The target is thioredoxin from a fungus of the Agaricomycotina, a small protein that reduces disulfide bonds in other proteins.

Target sequence: MSTPAVTPITSYKQFKELLESGKTFVIDFWATWCGPCRQIRPIFEKLAEKKEFTEKLEFYSVDVDEQAEIAQEVGITAMPTFIAFKDGKKLSETIGAVPAKLNALISQAVAA

Starting minibinder, 63 residues: ENIQFLGPGEGKLHAFLRRDGKVRLVAFRSIEEARRVLTPEEFEAFKEGVRRYRRIMEEEARQ

A model of the two together, with the target as the first chain:
Amino acid sequence: MSTPAVTPITSYKQFKELLESGKTFVIDFWATWCGPCRQIRPIFEKLAEKKEFTEKLEFYSVDVDEQAEIAQEVGITAMPTFIAFKDGKKLSETIGAVPAKLNALISQAVAA
Amino acid sequence: ENIQFLGPGEGKLHAFLRRDGKVRLVAFRSIEEARRVLTPEEFEAFKEGVRRYRRIMEEEARQ
Repeated sequence: MSTPAVTPITSYKQFKELLESGKTFVIDFWATWCGPCRQIRPIFEKLAEKKEFTEKLEFYSVDVDEQAEIAQEVGITAMPTFIAFKDGKKLSETIGAVPAKLNALISQAVAA
Repeated sequence: ENIQFLGPGEGKLHAFLRRDGKVRLVAFRSIEEARRVLTPEEFEAFKEGVRRYRRIMEEEARQ
């Protein structure tokens, strides 16, 4: 699709609606002051363009500066953090800018 | 917990601070600045958050 594959979550209501939707999705929790977050973001965006993933998984981001309530509710303690959700529950998470771990998390979420 | 440390960045220490039911992002140039700005209770939690962050990052480096 021609639009950005990663959709920013811009409200707490949007986040809660996603949890209630029955969708499987992954969220990139990031901040502008977090250098590693910026370094791994292009990798996350490339993964979000792959049809084998997007057929099963939606890709989102949360700017923790703008969405502190979301970040606190999910328990973010370091960044970047990637969290996969299925049926309103946390499926898995990975902390740090480690592409292999990110790839593994997304592959698991697709297979779930 | 009224404060949650998030990590260093751009020369500052970043955290969520909850007061009066509102969560805000705060940043300190140093631990000493945090001591001056936070209540004693908040500051003790902030220090524990820093230790927790270091532990998490050390574990991630091994994986």

The site spans the target's loop residues T32, W33, V64 and D65, a helical patch of A68, E69, A71 and Q72, and the loop from G75 to M79. It extends to I95, G96, V98 and K101. All structures and binding effects here are predictions, obtained by scoring modelled interfaces rather than by measurement. Each mutant of the binder is compared with the baseline, the best design so far.

## G9I

Binder G9, in the first strand, only grazes target W33. What happens when it becomes isoleucine?

Result: The mutant is far inferior by the score and has no reliable modelled pose. The position may need glycine's small size or backbone flexibility.

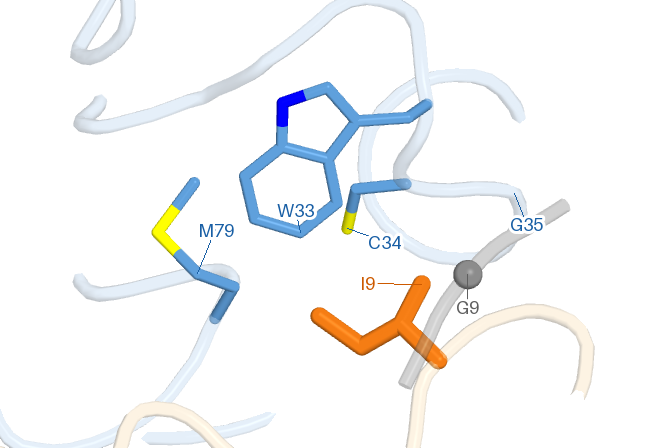
G9I near target W33 and M79, with the old side chain gray, the new one orange and target residues blue. Here and below, any dashes link polar atoms that lie close in one sampled model; the text goes by what most predictions agree on, which may be fewer bonds.

## R18L and E60F

Binder R18, in the second strand, hydrogen-bonds to target Q72. E60, in the second helix, touches target I95 and forms a salt bridge with K101. How do two hydrophobic replacements fare?

Result: By the score the pair is inferior, and its placement is uncertain. Losing polar partners may be the cost, but neither mutation can be blamed alone.

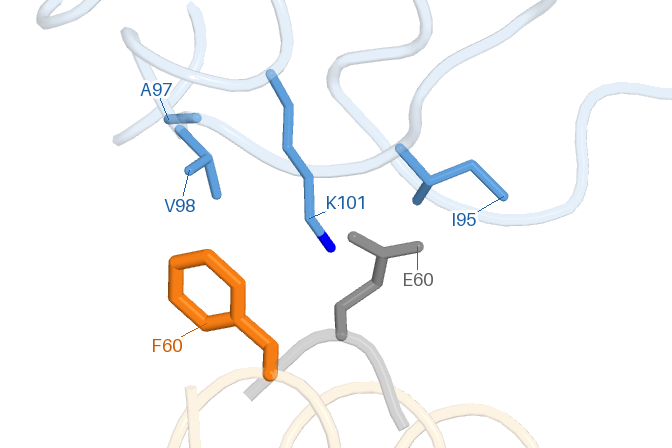
E60F near target I95, V98 and K101.

## E10Y and Y53L

Binder loop residue E10 rests against target W33, while Y53, in the second helix, meets target A78. What follows from adding one ring and removing another?

Result: This mutant is inferior by the score. With no dependable pose, contacts cannot explain why.

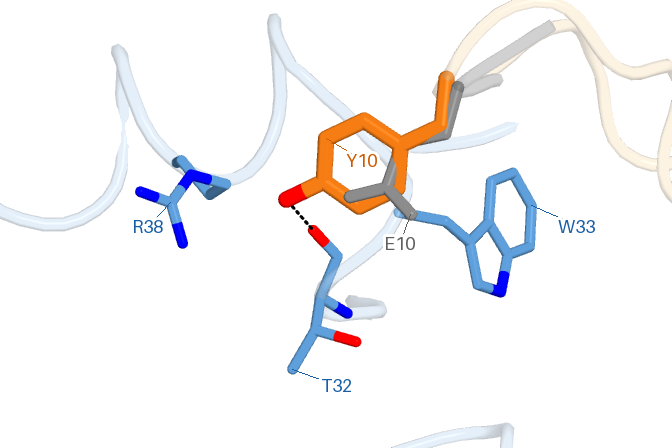
E10Y near target T32, W33 and R38.

## Q4M and L25N

In the binder's first strand, Q4 brushes target I76 and T77; in its third, L25 lies against target D65. Does making the first hydrophobic and the second polar matter?

Result: The score is about unchanged, so the baseline stays. M4 contacts target T77, and N25 hydrogen-bonds to D65 and the V64 backbone. Binder E60 gains target V98, but R18 loses its bond to Q72, so gains and losses may cancel.

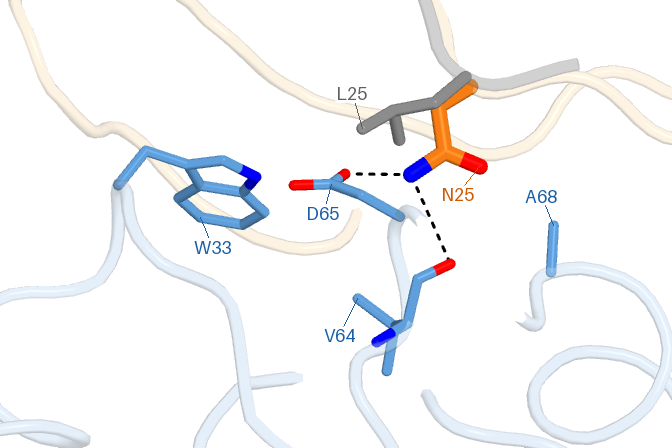
L25N near target V64 and D65.

## H14R and E60A

Binder H14, in the second strand, leans on target W33, and E60 meets target I95 and K101. What if the first grows and the second shrinks?

Result: The mutant roughly ties by the score and is set aside. R14 keeps the W33 contact, binder L25 gains one, and A60 has no steady partner. The salt bridge appears dispensable here.

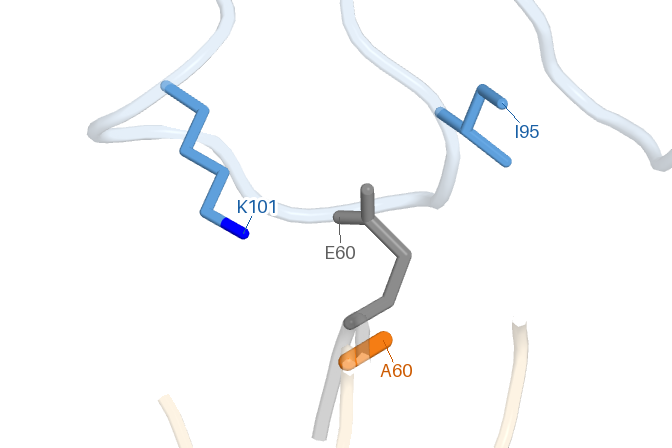
E60A near target I95 and K101.

## F16L

Binder F16, in the second strand, sits against target V64, A68, A71 and Q72. How does the smaller leucine compare?

Result: Far superior by the score, F16L becomes the baseline. L16 keeps all those contacts except V64. Binder Q4 gains target Q72 and L25 gains W33, while E60 leaves I95. Leucine probably fits the alanine-rich helix surface more easily than a rigid ring, letting neighbouring strands settle.

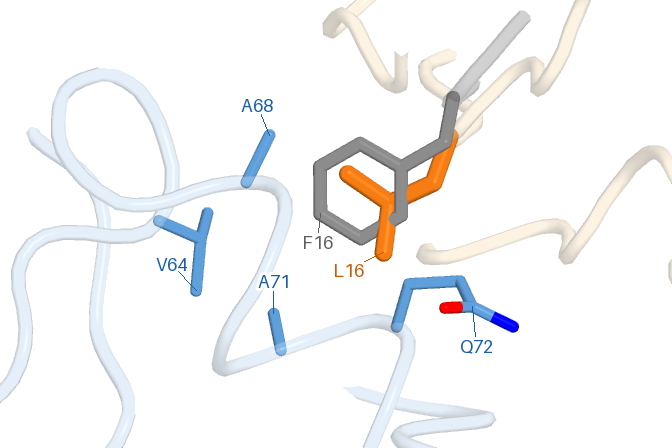
F16L near target V64, A68, A71 and Q72.

## E1Q and L25F

E1, at the binder's tip, has no lasting target contact, while L25 now touches target W33 and D65. What do an amide at 1 and a ring at 25 bring?

Result: They are inferior by the score, despite new hydrogen bonds from binder Q4 to the target's A71 backbone and from R52 to T77. Q1 stays unengaged, and F25 keeps D65 but loses W33. The ring may be too bulky, though it is not tested alone.

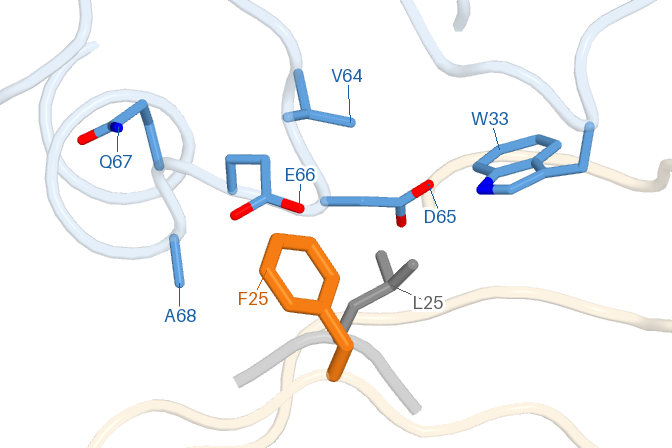
L25F near target W33 and D65.

## G9M and H14M

Binder G9 skims target W33, and H14 presses against it. What does methionine do at both strand positions?

Result: The score marks this mutant as far inferior, and no clear pose emerges. The resemblance to G9I casts suspicion on losing glycine, although H14M may contribute.

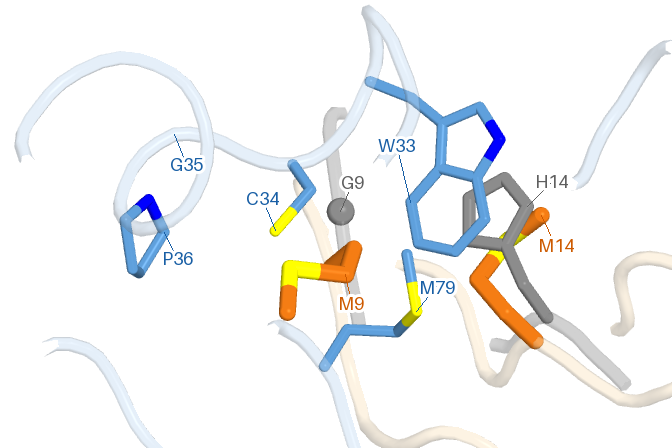
G9M and H14M near target W33, P36 and M79.

## H14R

The baseline still has H14 against target W33. What does arginine do by itself?

Result: It is about level by the score and is not kept. R14 also contacts W33, suggesting that its flat guanidinium group can stand in for histidine's ring.

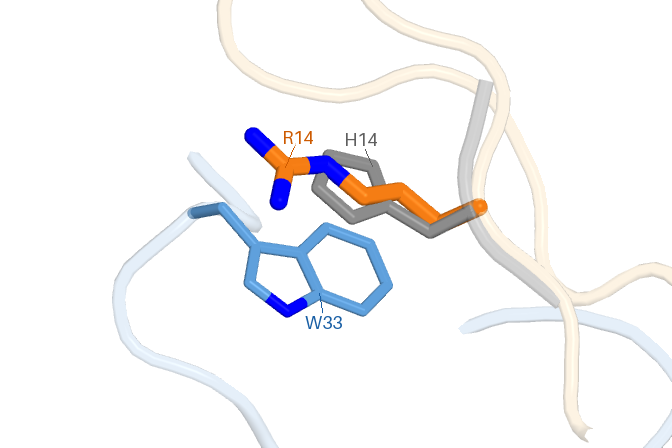
H14R beside target W33.

## H14F

Does it matter if binder H14 gives way to a nonpolar phenyl ring beside target W33?

Result: The score hardly moves, and histidine stays. F14 makes the same contact, so this position seems to tolerate quite different side chains.

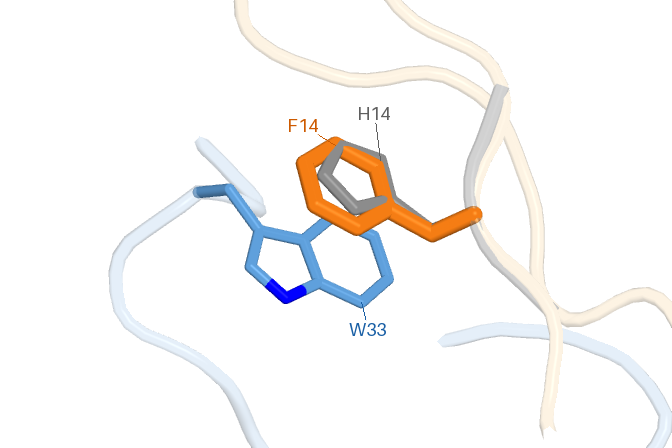
H14F beside target W33.

## Y53W

From the binder's second helix, Y53 touches target A78. How does a larger aromatic group fare?

Result: Tryptophan is superior by the score and joins the baseline. W53 still contacts A78, so no new partner explains the gain. Its broader ring may cover that small nonpolar side chain more fully.

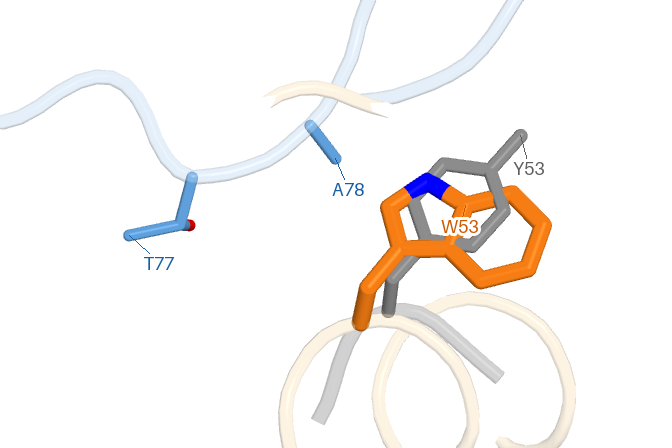
Y53W near target T77 and A78.

## H14R and L25A

Binder H14 and L25 both touch target W33, and L25 also meets D65. What happens with arginine at 14 and a mere methyl group at 25?

Result: The combination is superior by the score, and both mutations are carried forward. R14 contacts W33, while A25 retains only D65. Since H14R alone is neutral on an earlier baseline, reduced crowding at 25 is the likelier cause, though the two may cooperate.

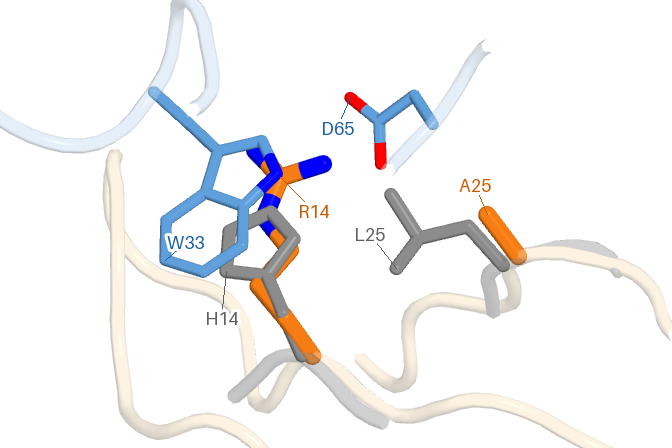
L25A and H14R near target W33 and D65.

## Q4E and V23L

Binder Q4 now touches target Q72 and hydrogen-bonds to the I76 backbone. V23, in the third strand, lies on target A68, E69 and Q72. What comes of adding charge to one and bulk to the other?

Result: The mutant is far inferior by the score, with no trustworthy pose. Glutamate cannot donate a hydrogen bond as glutamine does, and leucine may crowd the helix; either could be responsible.

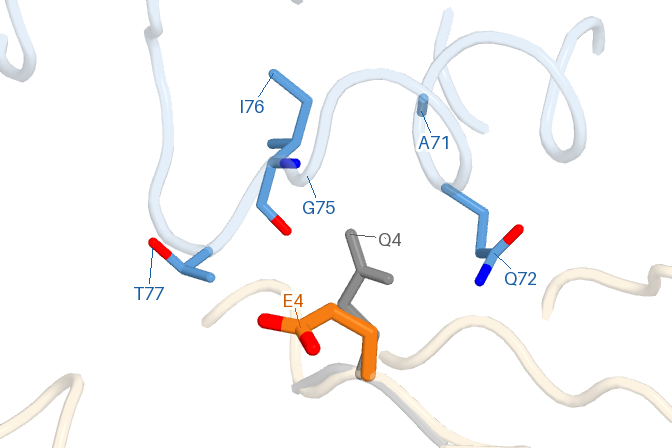
Q4E laid onto the earlier design's pose, near target Q72, G75 and I76.

## G7Y

Binder G7, in the first strand, makes only glancing contact with target W33. What does tyrosine do beside that aromatic residue?

Result: By the score it is far inferior, and the binder cannot be placed reliably. There may be no room for a ring, or the strand may depend on glycine's flexibility.

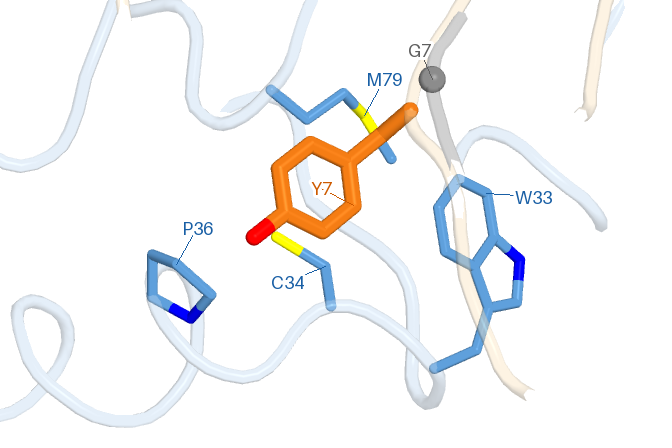
G7Y near target W33, P36 and M79.

## L16R

Binder L16 rests on target A68, A71 and Q72. How does a long, charged side chain suit this helix?

Result: Arginine proves far inferior by the score and yields no convincing pose. Burying a charge against two alanines is probably costly, and, like phenylalanine, arginine may be too large.

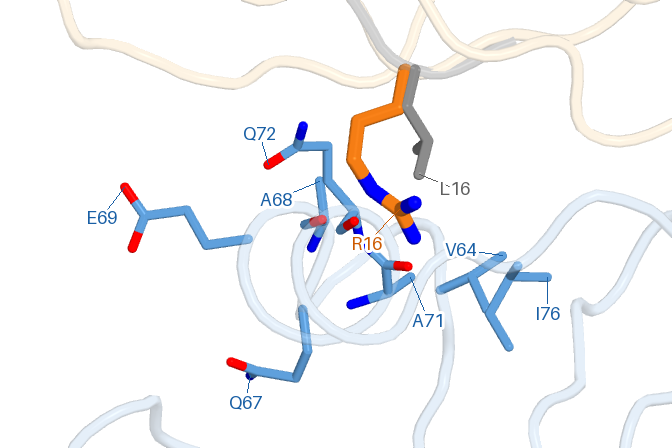
L16R laid onto the earlier design's pose, near target A68, A71 and Q72.

## L6I and E60V

In the binder's first strand, L6 contacts target W33 and I76, while E60 now lies against target G96 and V98. What do two beta-branched side chains change?

Result: Superior by the score, this pair becomes the baseline. I6 keeps the same partners, and V60 meets I95 and G96. Valine may suit that nonpolar patch, or isoleucine may fit more snugly; their effects are not separated.

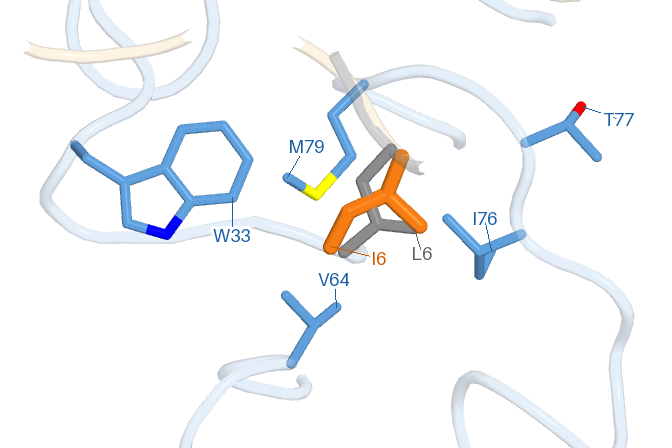
L6I near target W33 and I76.

## V60Y

Binder V60 touches target I95 and G96. What if it becomes tyrosine, which is larger and can hydrogen-bond?

Result: The mutant is inferior by the score, so valine stays. Y60 contacts target G96 and V98 and bonds to the A97 backbone, but leaves I95, while binder Q63 loses target K101. The new bond apparently does not repay the lost packing.

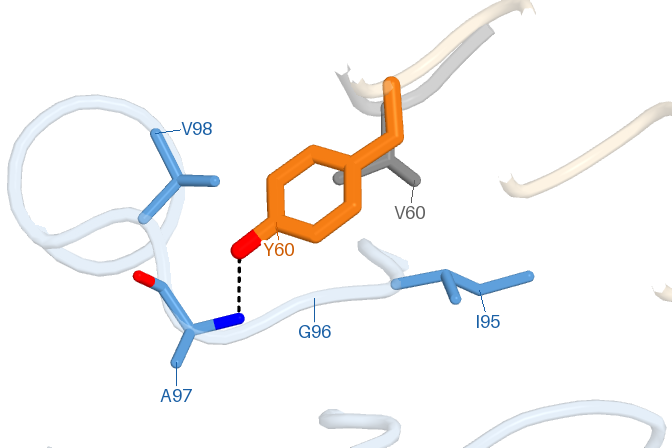
V60Y near target I95, G96, A97 and V98.

## The final design

The best design carries L6I, H14R, F16L, L25A, Y53W and E60V. It is far superior to the start by the score, and its interface is predicted with confidence.

Final sequence: ENIQFIGPGEGKLRALLRRDGKVRAVAFRSIEEARRVLTPEEFEAFKEGVRRWRRIMEEVARQ

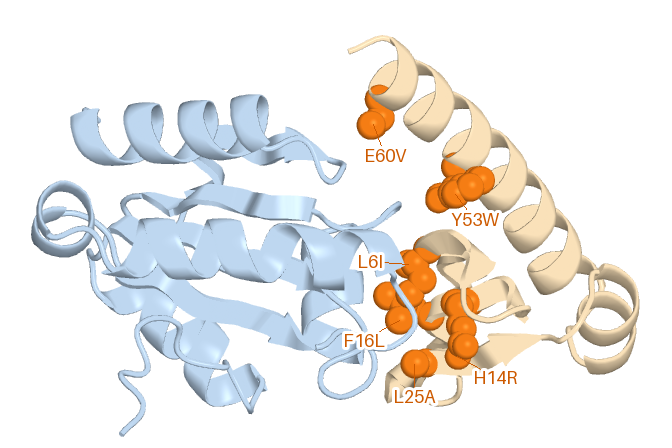
The final complex, with the target pale blue, the binder pale orange and side chains that differ from the start as orange spheres.

## What this target wants

Against the target's A68, A71 and Q72, the predictions favor compact hydrophobic side chains, especially leucine at binder position 16, with V23 alongside and R18 hydrogen-bonding to Q72. A small residue at 25 appears to suit target D65.

Target W33 is met by binder I6, E10 and position 14, where histidine, arginine and phenylalanine score alike. Along the neighbouring target loop, the favored design uses Q4 to bond to the I76 backbone and the broad ring of W53 to cover A78, with R52 against T77. Binder I56 and V60 offer nonpolar packing to target I95, and Q63 touches K101.

The predictions argue against bulky replacements for binder G7 and G9, arginine or phenylalanine at 16, and tyrosine at 60. Paired mutations also suggest caution with phenylalanine at 25 or 60, a negative charge at 4 and extra bulk at 23. Overall, they favor side chains sized to their patch over additional hydrogen bonds.